User: The target is a STAS/SEC14 domain-containing protein from Adhaeribacter: MIPLELTCQNEFVRVETNFDYNYVKITWLQPPSSEIYKRESLAFTHFAIKNNLNNILIDVRERSSLKTIDQDWLVYELFPLFKNRSIRFAYLISIDDFNIMDTYKIHDYILTNPEYNKHVAGMIFLDEAEAQNWLLEIGLYL

The starting nanobody, numbered sequentially like the target, is: QVQLVETGGGLVQPGGSLRLSCTASGFTFSRFPMTWYRQAPGKQRELVAVISSSGDKTNYTDSVRGRFTISRDNTKNMVYLQMNSLKPEDTAVYYCNVPGTGSWGQGTQVTVSS

Here is the predicted structure of the unmutated complex.
């Protein structure tokens, strides 16, 4: 596991970065309201874009499933901010959380969209070390 | 490309058992979690079971807990679903999947009927 530097934290999110690896992790610390979800997701996305942080880990193990309206916002409003950028993103989910369909919906949108699928890679993991290795392409051959 | 082939479905009476198999290829199988989903006619696909990459952790949807067991063999790139005490409501097409890939096989039909 590479070392991470704390960038910011509030009661809803913790953001940690390793600029040498262009790596950023956002950890959801508790379930957000829709307003907080949008605010924190936008702030994170703008930070990642501004700093060319192309290896993105999204830890949702403590976040509840998103409401349908928030899933739609993520897919149609937030994610397009990454358009024309080469990124790798991974979701870190809990094995105890069976409501992972919002994560699959986002992944299916990206993998089937020709605007993204040449430049964007995404996966879902239960283990942080495996997610980091995949993001950094360490020891994985596909 | 990720390829998944499900087998082992069939017609079985209530209370019976079936064992489903999934052969996976096109990726480093042992590094990824695996899932089983099912889809009954006119319904959305639902998650049934999840197994971690090493096989040491599992979870199940409530309606199958205690009746179904997910397992894997990383030397053969196989994932399994042992289904016991089958009920008519378990009737569906069953799919294995790598979480997050969007790659689906043909599935295997399970029909529980007297």
């Amino acid at each position: 596991m590479i070392p991470l530097e704390l960038t910011c934290q509030n009661e809803f999110v913790r953001v940690e970065t390793n600029f040498d690896y262009n790596y950023v992790k956002i950890t959801w610390l508790q379930p957000p309201s829709s307003e907080i979800y949008k605010r924190e997701s936008l702030a994170f996305t703008h930070f990642a874009i501004k700093n060319n942080l192309n290896n993105i880990l999204i830890d949702v193990r403590e976040r509840s499933s998103l409401k349908t309206i928030d899933q739609d916002w993520l897919v149609y409003e937030l994610f397009p901010l990454f358009k024309n950028r080469s990124i790798r993103f991974a979701y870190l989910i809990s094995i105890d959380d069976f409501n992972i369909m919002d994560t699959y919906k986002i992944h299916d949108y990206i993998l089937t969209n020709p605007e993204y699928n040449k430049h964007v890679a995404g996966m879902i993991f239960l283990d942080e070390a495996e997610a980091q290795n995949w993001l950094l392409e360490i020891g994985l051959y596909l | 490309q990720v390829q998944l082939v499900e087998t082992g479905g069939g017609l079985v009476q209530p209370g019976g058992s079936l064992r489903l198999s999934c052969t996976a290829s096109g990726f480093t199988f042992s590094r990824f979690p695996m899932t089983w989903y099912r889809q009954a006619p006119g319904k959305q696909r639902e998650l049934v079971a999840v197994i971690s990459s090493s096989g040491d952790k599992t979870n199940y949807t409530d309606s199958v807990r205690g009746r179904f067991t997910i397992s894997r063999d990383n030397t053969k790139n196989m994932v399994y679903l042992q289904m016991n005490s089958l009920k008519p409501e378990d009737t569906a097409v069953y799919y294995c999947n790598v979480p997050g890939t969007g790659s689906w096989g043909q599935g295997t039909q399970v029909t529980v009927s007297s």

Expert: All structures and binding effects here are computed, not measured.

User: The binder's V50, in CDR2, packs against target I95 and F98. Which way does affinity move with V50A?

Expert: Downward, the predictions say. The mutant has no reliable pose; alanine is probably too short to support those hydrophobic residues.

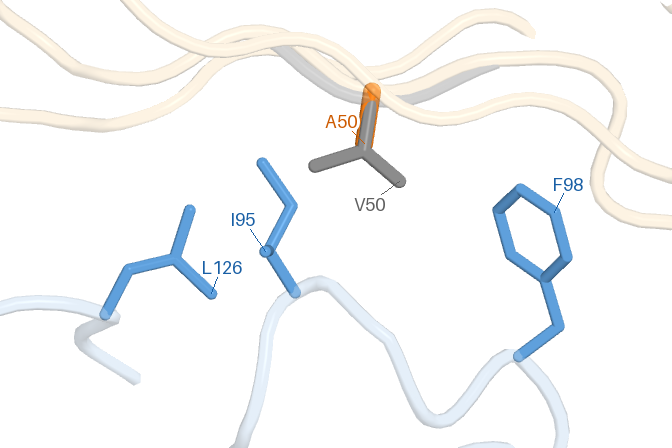
V50A laid onto the earlier pose near I95, F98 and L126, with the old side chain gray, the new one orange and target residues blue. Only one of the repeated predictions is pictured each time, with dashes for its possible hydrogen bonds; some don't hold up in repeat predictions, and the text doesn't count them.

User: T28, in CDR1, grazes target Y141. Is T28L a poorer binder than the starting design?

Expert: No, it is predicted to bind better and becomes the current lead. Leucine rests against target L140 and Y141, a nonpolar loop patch it likely covers better than threonine.

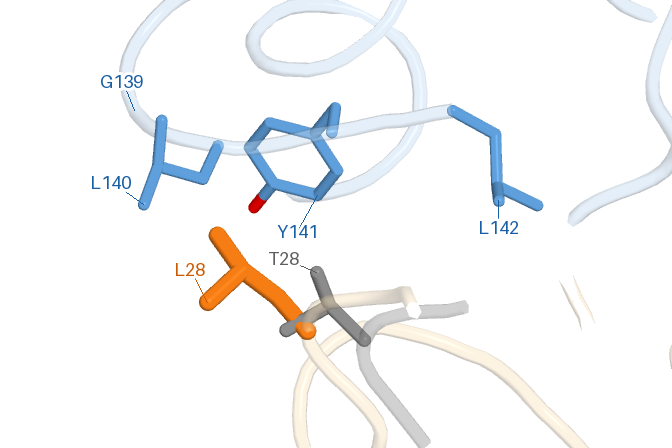
T28L beside target L140, Y141 and L142.

User: F32, in CDR1, sits against target M123, F125 and W134. How does binding shift, if at all, with F32N?

Expert: Predicted binding shifts sharply downward, and no convincing pose emerges. A small polar amide presumably cannot replace an aromatic ring in this hydrophobic cluster.

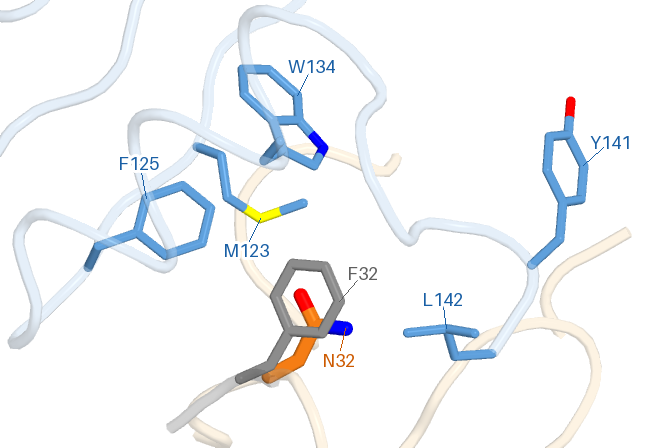
F32N with target M123, F125 and W134.

User: G100, in CDR3, brushes target Y104, H107, L111 and G122 through I124. Should G100Q be avoided?

Expert: Yes, modelled binding drops. Glutamine only skims H107 and L111, and the binder's T101 loses target M123. A side chain here may push the loop off the target's strand.

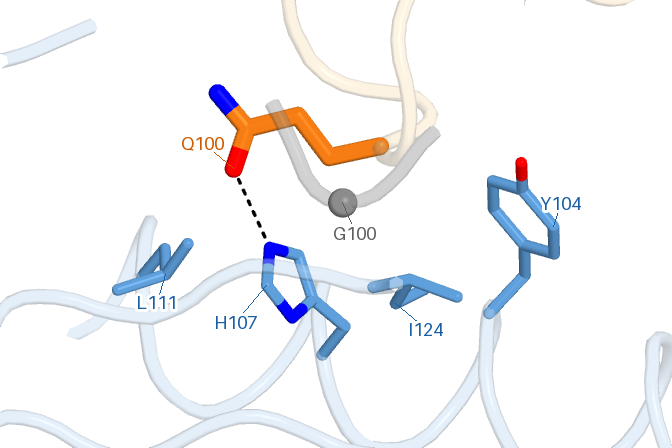
G100Q near target Y104, H107, L111 and I124.

User: S53, in CDR2, lightly touches target E130. Where does affinity go with S53K?

Expert: Far downward in the predictions, with no dependable pose. Lysine might seem to suit a glutamate, but perhaps its long chain doesn't fit.

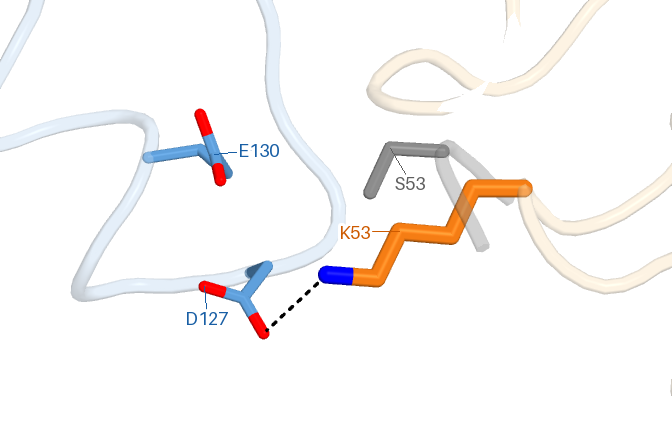
S53K near target D127 and E130.

User: T101, in CDR3, leans on target M123. Does T101W bind more poorly than the current lead?

Expert: Yes, it is predicted to be poorer. Tryptophan leaves M123 and merely grazes target L111, suggesting the ring is too bulky for threonine's spot.

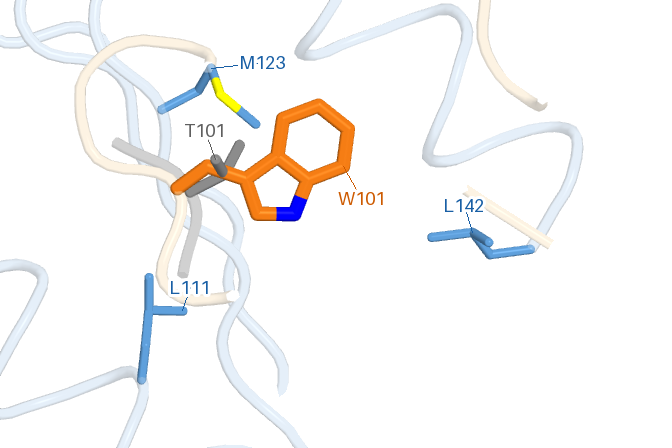
T101W with target L111, M123 and L142.

User: F27, in CDR1, just reaches target L142. Can you tell me whether binding shifts with F27L?

Expert: Computed binding hardly shifts, and the current lead stays. Leucine makes no lasting target contact, so that light touch probably contributes little in this design.

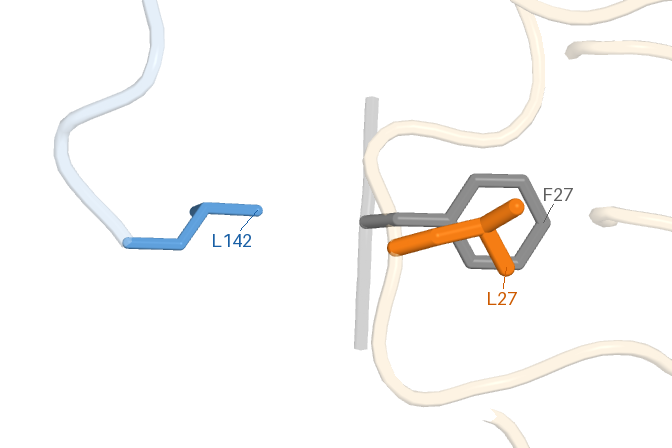
F27L near target L142.

User: P99, in CDR3, packs against target Y104 and I124. Is P99I one to avoid?

Expert: Yes, expected binding falls. Isoleucine keeps I124 but loses Y104; proline's compact, rigid ring may hold the loop in a better shape.

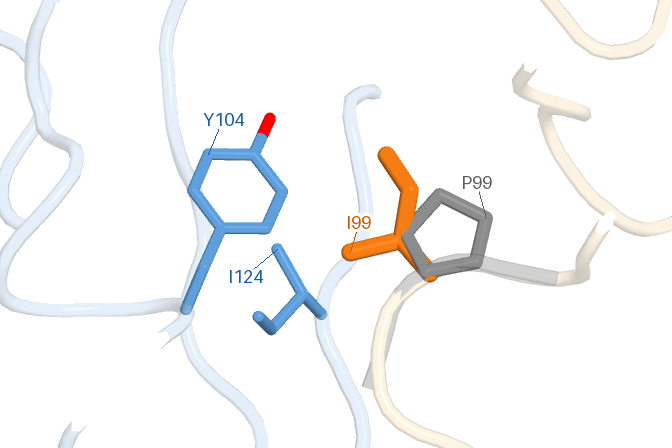
P99I beside target Y104 and I124.

User: P33, in CDR1, rests on target F125 and L126. Which direction does affinity move with P33L?

Expert: Upward, as modelled, making this the current lead. Leucine keeps both contacts and adds target I124, likely covering more hydrophobic surface, although the binder's N59 stops packing against target I95.

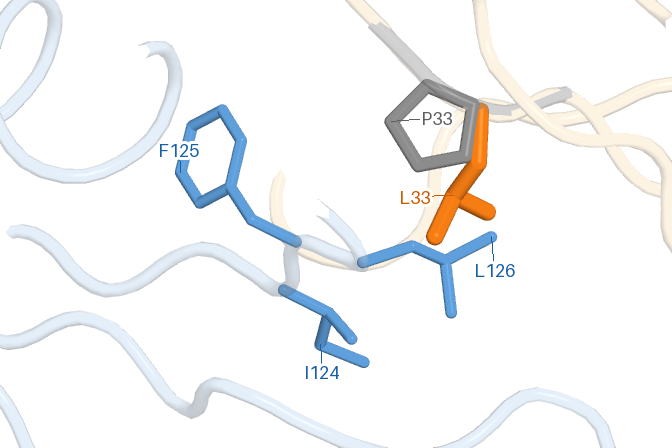
P33L with target I124, F125 and L126.

User: K57, in CDR2, lies against target I95. Is the K57R mutant a poorer binder?

Expert: No, it is predicted to be better and takes over as the current lead. Arginine also lies against I95, while the binder's L28 trades target L140 for Y141. These contacts don't clearly explain the gain.

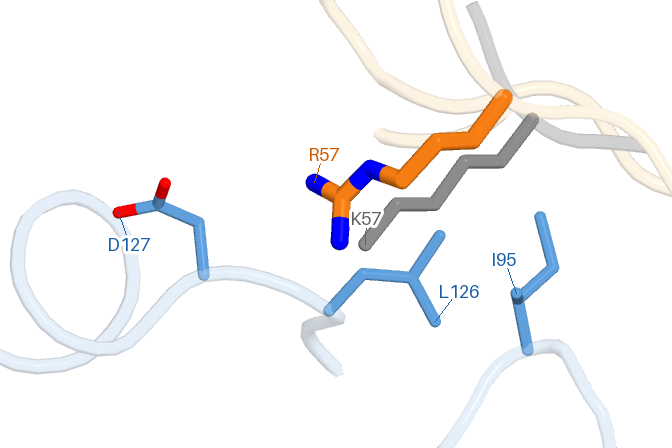
K57R near target I95, L126 and D127.

User: R31, in CDR1, grazes target F125 and E130, L33 packs against I124 through L126, and T101 against M123. How does binding respond to R31S, L33P and T101S together?

Expert: Predicted binding shifts upward, and all three carry into the current lead. S31 still grazes F125 and E130, the restored proline keeps F125 and L126 but not I124, and S101 holds M123. The binder's L28 regains target L140. Smaller side chains may let the loops settle, but no single mutation can be credited.

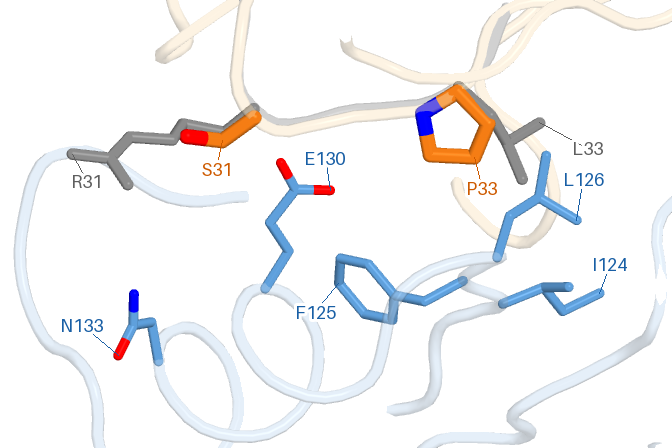
L33P and R31S near target I124, F125, L126 and E130.

User: S31 makes only glancing contact with target F125 and E130. Should S31L be avoided?

Expert: Yes, modelled binding drops steeply. Leucine touches the same pair just as lightly. The binder's P99 gains a backbone hydrogen bond with target I124, but R57 loses the salt bridge it makes with target D127 in the current lead. Since arginine was tolerated at 31, the trouble may be a nonpolar group beside E130 more than size.

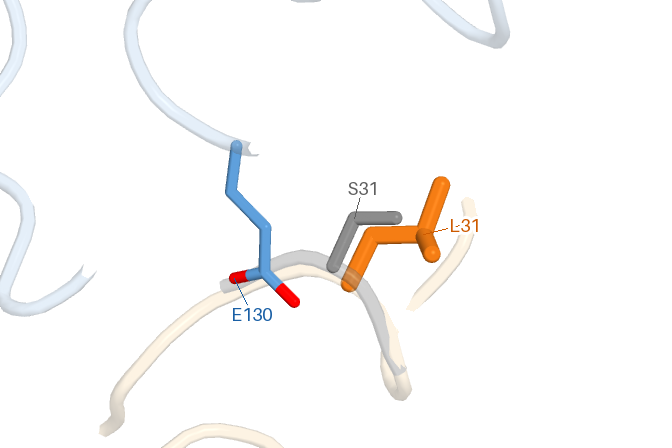
S31L beside target E130.

User: G100 now brushes target H107 and G122 through I124. Which way does affinity go with G100S?

Expert: Far downward, by prediction. Serine packs against target M123 and the binder's R57 gains a salt bridge with target D96, but binder V2 and F27 lose target L142, and L28 loses L140. Together with G100Q, this suggests the loop needs glycine's small size or backbone freedom.

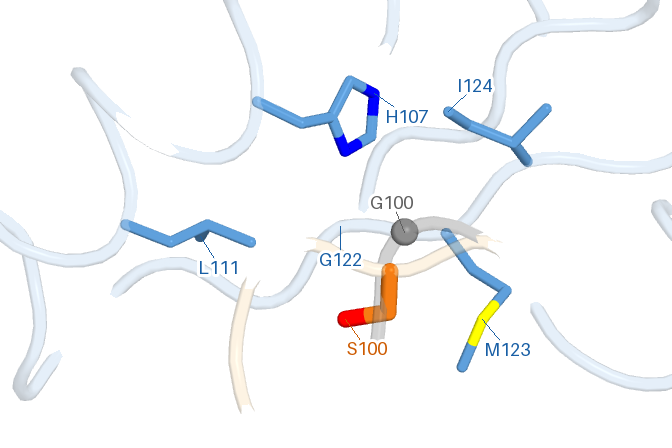
G100S with target H107, L111, G122, M123 and I124.

User: P33 again sits on target F125 and L126. Is P33K poorer than the current lead?

Expert: Yes, it is predicted to be far poorer, with no trustworthy pose. Proline and leucine both suit this hydrophobic surface, so burying a charge is the likely cost.

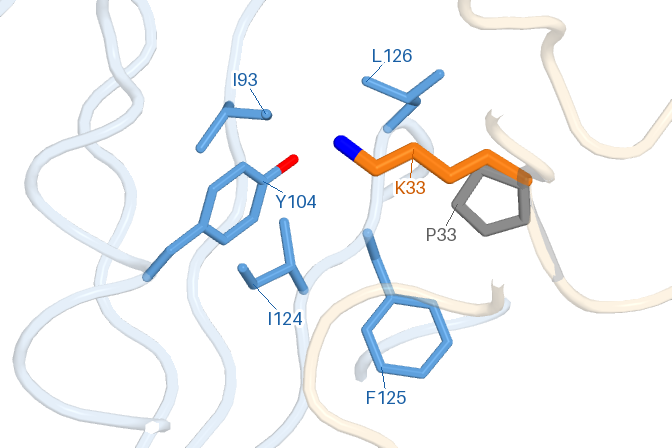
P33K laid onto the earlier pose near target Y104, I124, F125 and L126.

User: In CDR1, S30 skims target E130, and S31 skims F125 and E130; in CDR3, G102 skims L111. How does binding shift with S30R, S31D and G102D combined?

Expert: Computed binding shifts strongly downward, and the pose becomes uncertain. D31 might repel E130, but with three new charges at once the cause can't be isolated.

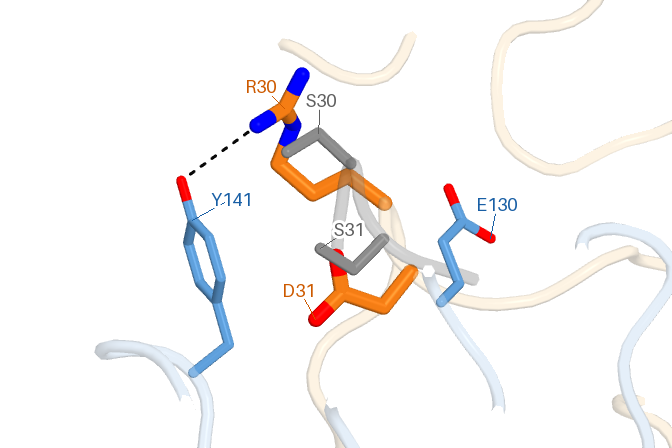
S31D and S30R near target E130 and Y141.

User: S101 packs against target M123. Should I steer clear of S101V?

Expert: Yes, expected binding falls a long way. Valine keeps M123, but the binder's V2 and F32 lose target L142. Valine is about the size of threonine, which earlier leads carried, so the missing hydroxyl may matter.

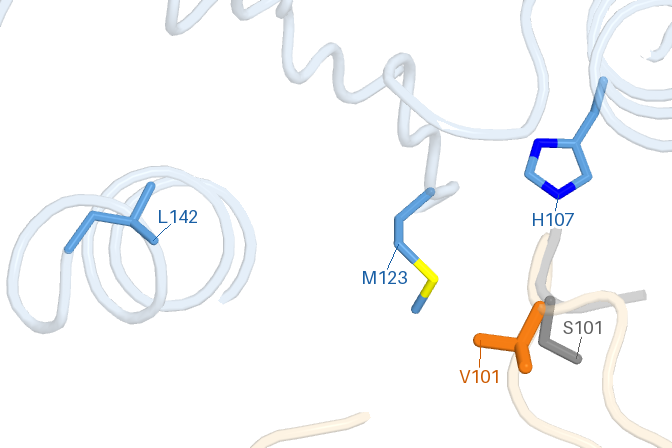
S101V with target H107, M123 and L142.

User: S52, in CDR2, lightly touches target I95, L126 and D127. Where does affinity move with S52V?

Expert: Far downward in the predictions. Valine packs against L126, but the binder's R57 swaps its salt bridge from target D127 to D96, and L28 loses target L140. The branched side chain may nudge the binder out of position.

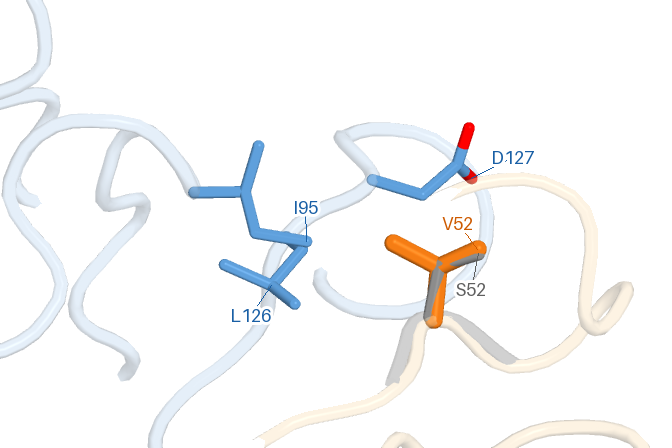
S52V near target I95, L126 and D127.

User: Which design is best overall?

Expert: The current lead, carrying T28L, R31S, K57R and T101S. It is predicted to bind far better than the start, with a confidently modelled interface: QVQLVETGGGLVQPGGSLRLSCTASGFLFSSFPMTWYRQAPGKQRELVAVISSSGDRTNYTDSVRGRFTISRDNTKNMVYLQMNSLKPEDTAVYYCNVPGSGSWGQGTQVTVSS

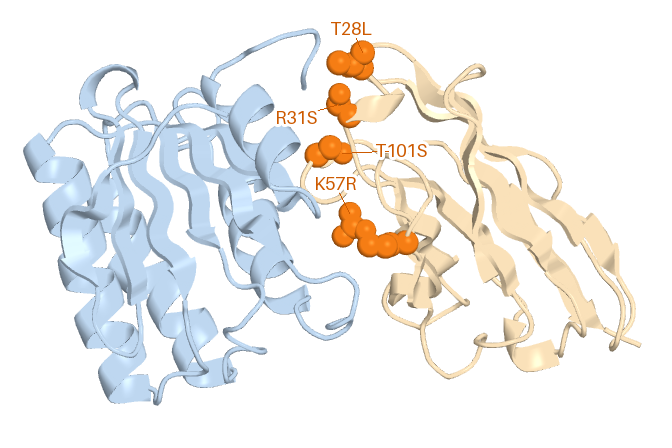
The final complex, with the target pale blue, the binder pale orange and side chains that differ from the start as orange spheres.

User: What does this target want from a binder?

Expert: The predictions favor hydrophobic coverage of the target's M123 to L126 stretch and the patches around it. That means aromatic F32 against target M123, F125, W134 and L142, and proline or leucine at 33 against F125 and L126. Binder V50 covers target I95 and F98, helped by L47, N59 and T61, which were never varied. Leucine at 28 reaches target L140, while 27 appears more tolerant.

In CDR3, they favor proline at 99 against target I124, glycine at 100, and a small hydroxyl-bearing residue at 101 against M123. At the acidic edge, they favor serines at 31, 52 and 53, with S53 hydrogen-bonding to target E130, and arginine at 57, which pairs with target D127.

They disfavor shrinking V50, a small polar residue at 32, lysine at 33 or 53, isoleucine at 99, a side chain at 100, and nonpolar replacements at 31, 52 or 101. A new local contact can accompany weaker predicted binding when contacts elsewhere are lost.